Reading substitutions in a nanobody against a DUF469 protein

The target is a DUF469 domain-containing protein, or possibly one domain of it, with this sequence: MATNRSRRLRKKLHIDEFQELGFSVAWRFPEGTSEEQIDQTVDAFINEVIEPNKLAFDGSGYLVWEGLICKQEIGKCTEEHQATVRSWLEGRGFEDVRISELFDVWWD

Its site spans several strands and nearby loops. The binder is a 116-residue nanobody, numbered sequentially rather than by an antibody scheme, and it starts as: QLQLVESGGGLVQAGGSLRLSCTASGSAGLMGWFRQGPGKEREFVAVISSSGIIIYYVDSVKGRFTISRDNAKNTLYLQMNSLKSEDTAVYYCAAKISYFSEKMYWGKGTRVTVSS

Computed backbone of the complex, before any changes:
């Protein structure tokens, strides 16, 4: 899908400010997990959760991972997105999944 | 605790360019720029995630400003091209140490004046 670059919609028609809401996620791989297994899991996370929901993920780690999730296009992440991310990670057996509150990535 | 120091502000003619820098005293996750024009409220300008995959701009600067960062130097940049008088403001660097941090750190600002 081609990238949607428009970020101006809110300013044409409304007195309210449009917000880009996102959230953070963290999880931990068991001690001894190989780099290959880590890469395969993160690739699966992106392919099965992030891309199908038109999200973006900026994360890094080795055994402990932390990242930012937001929408690829103008819009707000939702509690359903948070639940989907949590469910997928917990379904992979991760027990220490942390999900932040939704926050404004535009920093109001 | 994180300290942020901006530099690169100054007086420039309309149509000109400036590059702002912000050096952080340590690593940060989310970093960005805000500005406050004369008699106006502070407004968002741009934000960049740790790896640079996620970047947002306010519409008024899109295509003219470019945010970037050099994590090896803990430095955030704002390349400002095609400057307009409405870009006149004090520009502030802001950061969160991690994506789970509730605390936002702010620099003292650097003044940009665009003359017509």

Every structure and binding effect described here is computed, not measured. Each candidate is made from the best design so far, the baseline, and compared with it.

Binder S51, in the CDR2 loop, hydrogen-bonds to target D58 through both backbone and side chain. True or false: S51L changes predicted binding very little? False; it improves, and this candidate becomes the baseline. Leucine keeps the backbone bond and rests against D58, while binder G52, I53 and Y99 gain hydrogen bonds to that aspartate. The loop may settle better around it.

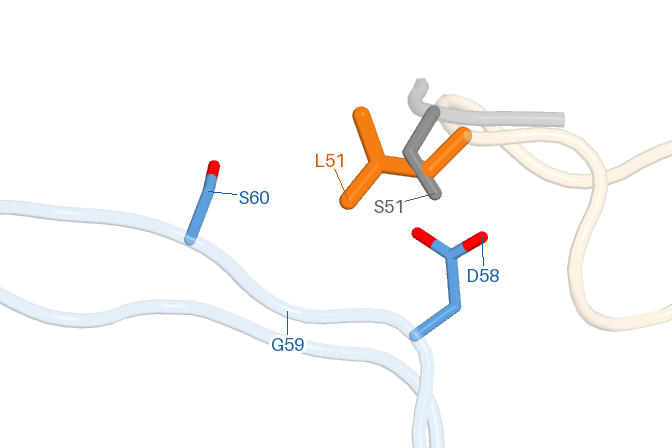
S51L beside target D58, G59 and S60, with the old side chain gray, the new one orange and target residues blue. Only one of the repeated predictions is pictured each time, with dashes for its possible hydrogen bonds; some don't hold up in repeat predictions, and the text doesn't count them.

Binder F100, in CDR3, lies against target S24, V25, A26, E66, R98 and S100. Should the F100E candidate bind worse than the baseline? Yes, it is predicted to be far worse. No reliable pose emerges, but a likely cause is trading a broad ring for a negative charge beside target E66.

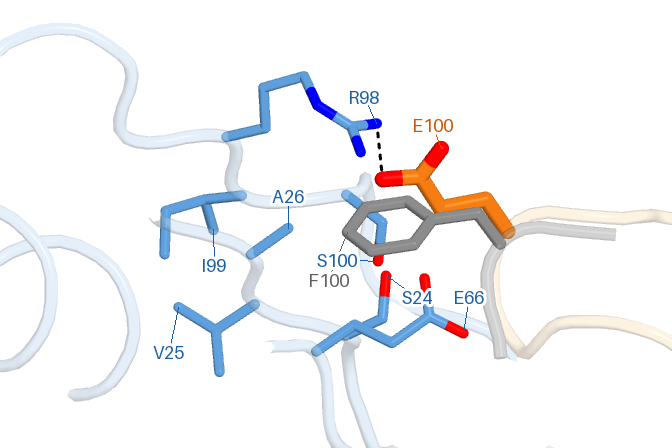
F100E with target residues including S24, A26, E66 and R98.

Binder V47, just before CDR2, touches target W106. Where does V47Y stand relative to the baseline? Behind it in predicted binding. Tyrosine reaches target V105 as well as W106, but the pose shifts, suggesting that the larger ring does not fit the existing arrangement.

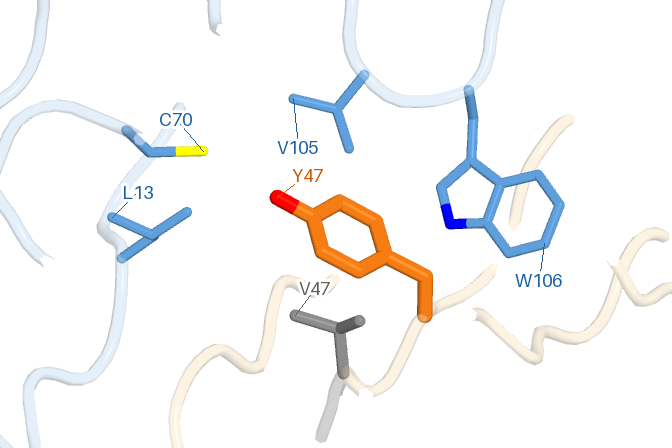
V47Y with target L13, C70, V105 and W106.

The next candidate pairs G52P, where the binder's backbone bonds to target D58, with F100D, replacing the ring beside target S24 and E66. True or false: the pair makes little difference? False; predicted binding deteriorates greatly, and the binder cannot be placed with confidence. Proline may distort CDR2 and aspartate may be repelled by E66, but their effects cannot be separated.

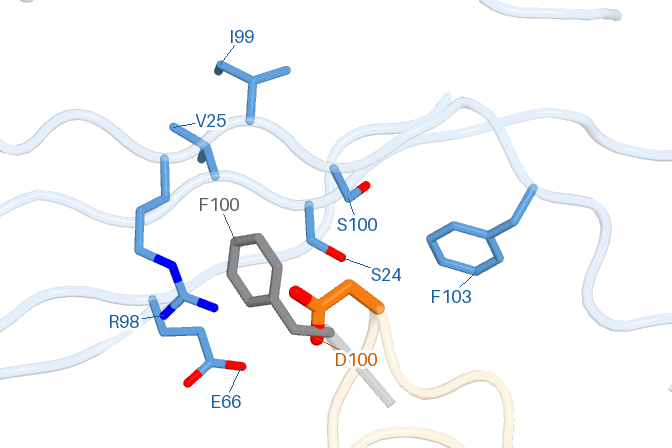
F100D laid onto the earlier design's pose, near target S24, E66, R98 and F103.

Binder I54, in CDR2, nestles against target A56, D58, L68 and C70. In deciding what to keep, should we expect I54R to bind worse? Yes, worse than the baseline. Arginine keeps the C70 contact, forms a salt bridge with target E20 and bonds to the backbone of target K71 and Q72. These polar gains apparently do not repay leaving most of a largely nonpolar patch.

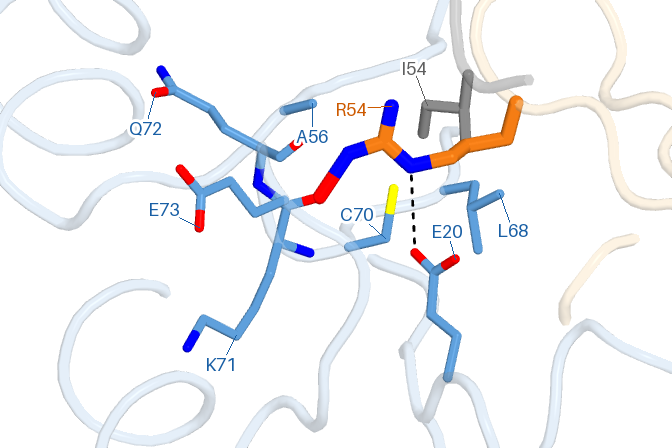
I54R with target residues including E20, A56, L68, C70 and K71.

F100L puts leucine in place of the binder ring that spans target S24 to A26, E66, R98 and S100. Where does this candidate stand? Behind the baseline, as modelled. Leucine retains S24, R98 and S100 but loses the rest, so being nonpolar seems insufficient without the ring's breadth.

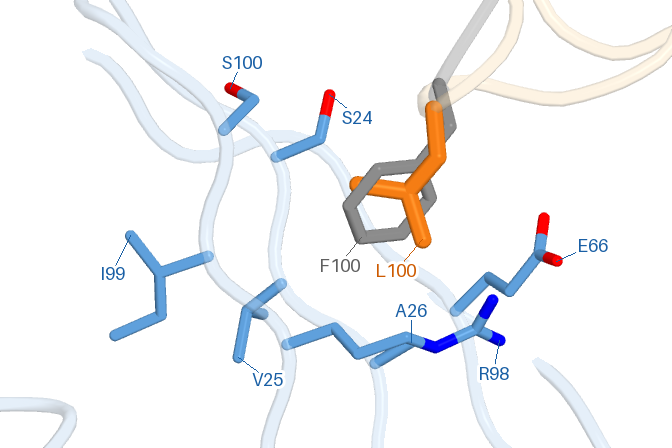
F100L with target S24 to A26, E66 and R98 to S100.

Binder S50, in CDR2, only grazes target D58. True or false: S50W leaves binding much the same? False; predicted binding improves, and the substitution joins the baseline. Tryptophan merely brushes target D58 and S60, so the contacts do not explain the gain.

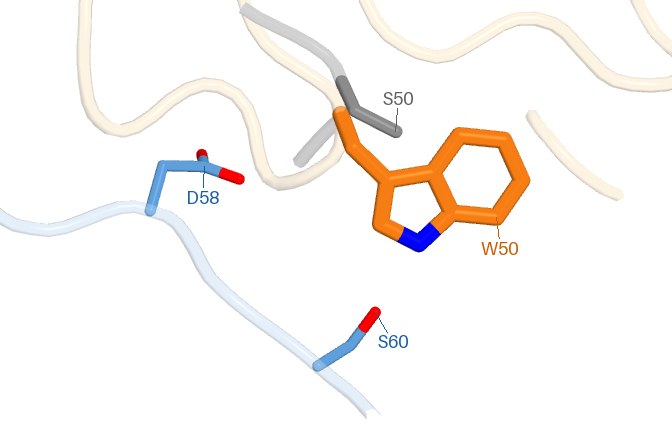
S50W beside target D58 and S60.

Binder G29, in CDR1, has no lasting target contact, while binder Y56, at the end of CDR2, lies against target E20, C70, V105 and W106. Should G29A with Y56R bind worse? No, it is expected to bind better, and both are carried forward. A29 also lacks a steady contact. R56 forms a salt bridge with target E20, touches I74 and bonds to the K71 backbone. Elsewhere, binder V47 and A94 meet target W107, and binder Y99 loses its bond to target D58. Charge pairing is a plausible cause, though this candidate alone cannot assign credit.

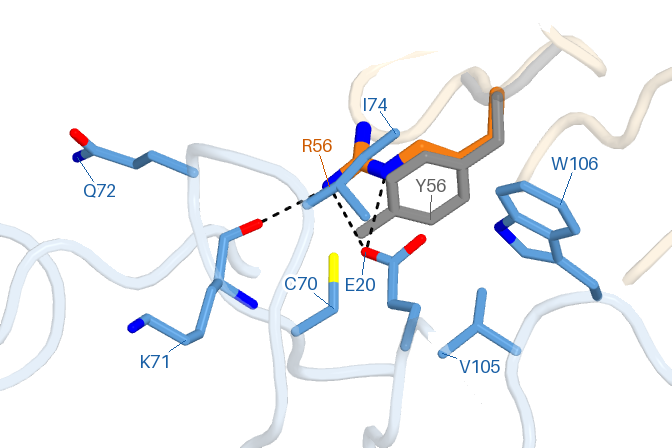
Y56R with target residues including E20, K71, I74 and W106.

Binder Y99, in CDR3, makes backbone hydrogen bonds to target S24 and E66 and covers E66, G67 and L68. Where does Y99F stand? Behind the baseline in predicted binding. The ring keeps its packing, but target E66 loses both that backbone bond and a bond from binder S98. The hydroxyl may help position the loop indirectly.

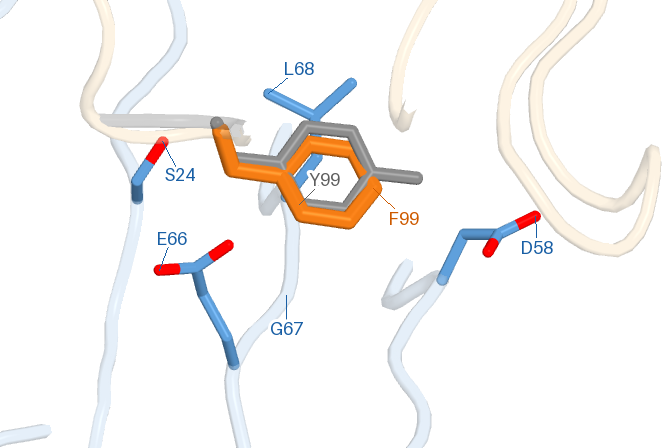
Y99F with target S24, D58, E66, G67 and L68.

Y99I removes the same binder ring from target E66, G67 and L68 altogether. True or false: binding hardly changes? False; it is predicted to fall sharply. Isoleucine touches target S24, E66 and G67, but misses L68 and loses the backbone bond to E66. A short, branched side chain probably covers this strand poorly.

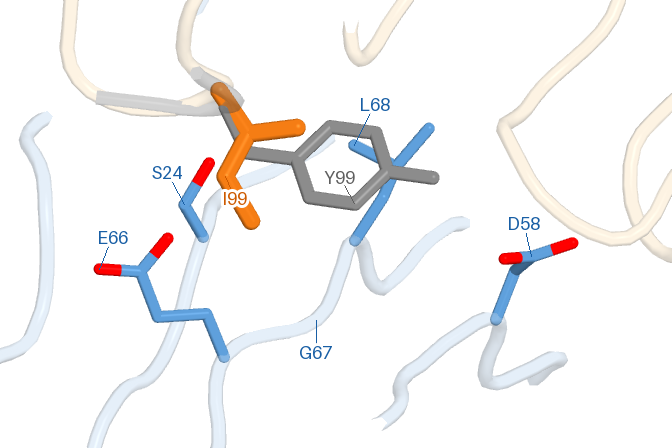
Y99I with target S24, D58, E66, G67 and L68.

Binder R56 pairs with target E20 and contacts K71 and I74. Should R56Y, which restores tyrosine while keeping binder A29, bind worse? Yes, the prediction is worse than the baseline. Tyrosine touches target E20, C70 and W106 and keeps the K71 backbone bond, but cannot form the salt bridge. This isolates a benefit of arginine, probably its charge.

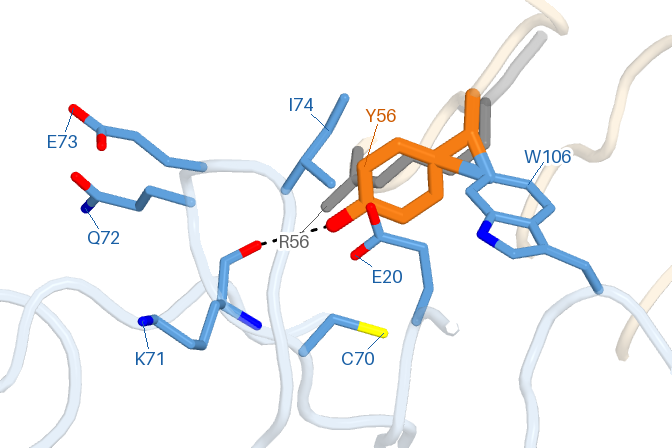
R56Y with target residues including E20, C70, K71 and I74.

Binder G32, just after CDR1, makes only glancing contact with target W107. Where does G32Y stand? About level in predicted binding, so the baseline stays. Tyrosine bonds to the backbone of target V105, and binder F44, K96 and Y99 gain contacts, but binder L30, V47 and A94 lose theirs with target W107. Gains and losses may cancel.

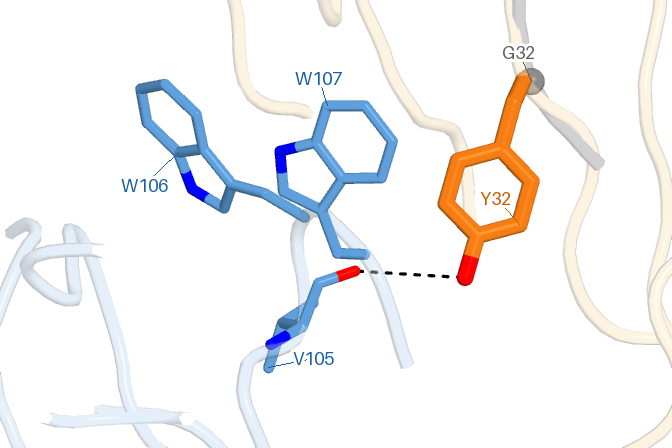
G32Y beside target V105, W106 and W107.

I54S shrinks the binder side chain seated on target A56, D58, L68 and C70. True or false: this matters little? False; modelled binding becomes far worse. Serine scarcely reaches target L68 and V105. The pose shifts, binder I53 moves onto target A56, F57 and C70, and binder R56 loses its bond to target K71. As with I54R, the patch appears to prefer nonpolar bulk.

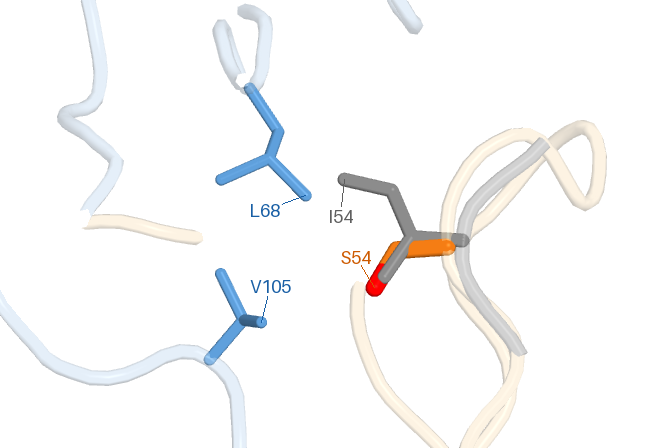
I54S near target L68 and V105, with the old binder laid onto the new pose.

Binder L30, in CDR1, touches target W107, and binder I53, in CDR2, meets target D58 through packing and a backbone bond. Should L30D with I53Q bind worse? Yes, far worse by prediction. Both positions keep their contacts, and only binder A94 loses target W107, which hardly explains so large a drop. A charge against tryptophan may be costly, but neither substitution is tested alone.

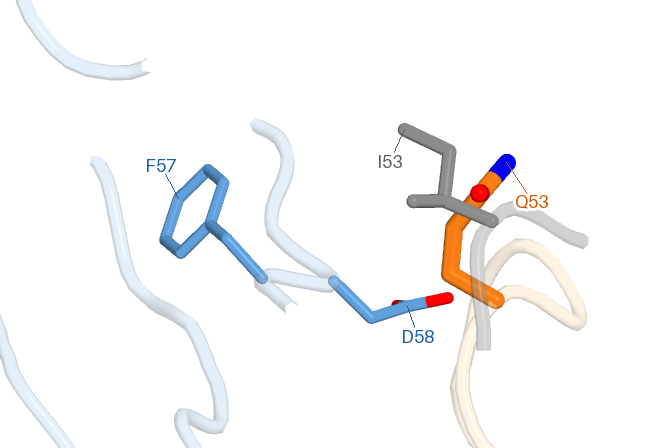
I53Q beside target F57 and D58.

Binder A95, at the base of CDR3, skims target W107, while binder Y99 covers target E66 to L68. Where does A95D with Y99L stand? Far behind the baseline in computed binding. D95 remains marginal to the interface. L99 keeps the packing and adds target S24, but its backbone bond to E66 goes, as does the bond from binder S98. The lost ring, the new charge or both could be responsible.

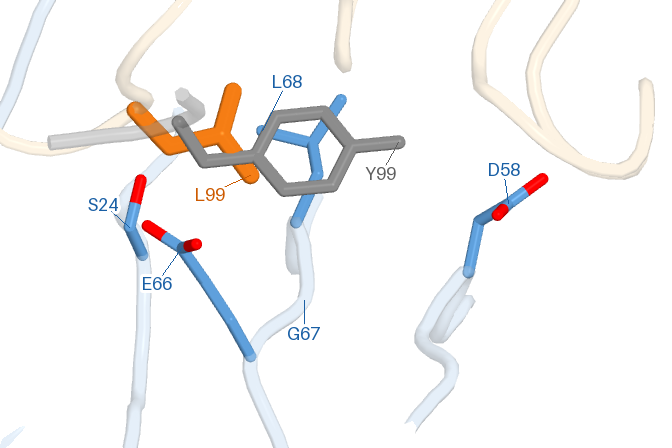
Y99L with target S24, D58, E66, G67 and L68.

R56Q puts a neutral side chain where the binder's arginine engages target E20, K71 and I74. True or false: binding changes very little? False; it is predicted to weaken. Glutamine still touches E20, but the salt bridge and the K71 and I74 contacts disappear, again suggesting that charge and reach matter.

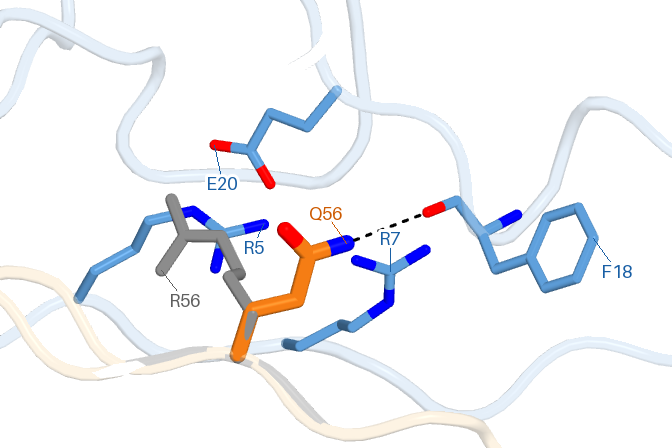
R56Q near target R5, R7, F18 and E20, with the old binder laid onto the new pose.

The best design in the series carries G29A, S50W, S51L and Y56R. It has a confidently modelled interface and is predicted to bind far better than the start. Its sequence is: QLQLVESGGGLVQAGGSLRLSCTASGSAALMGWFRQGPGKEREFVAVISWLGIIIRYVDSVKGRFTISRDNAKNTLYLQMNSLKSEDTAVYYCAAKISYFSEKMYWGKGTRVTVSS

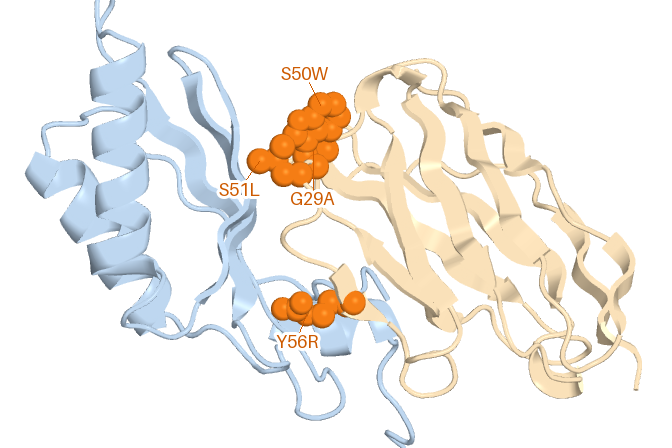
The final complex, with the target pale blue, the binder pale orange and side chains that differ from the start as orange spheres.

Against this target, the predictions favor aromatic residues in the binder's CDR3: tyrosine at 99 over target E66 to L68, and phenylalanine at 100 across target S24 to A26 and R98 to S100. Around CDR2, they favor isoleucine at 54 on target A56, L68 and C70, arginine at 56 opposite target E20, and leucine at 51 in a loop whose backbone holds target D58. Tryptophan at 50 is also favored, for no evident reason. Binder L30, F34, F44, V47, A94 and M104 give target W106 and W107 a nonpolar surface to rest on.

The predictions disfavor acidic or smaller residues at binder position 100, losing the hydroxyl or ring at 99, polar residues at 54, neutral ones at 56 and a bulky ring at 47. They also suggest that new hydrogen bonds are worth little when they cost existing packing.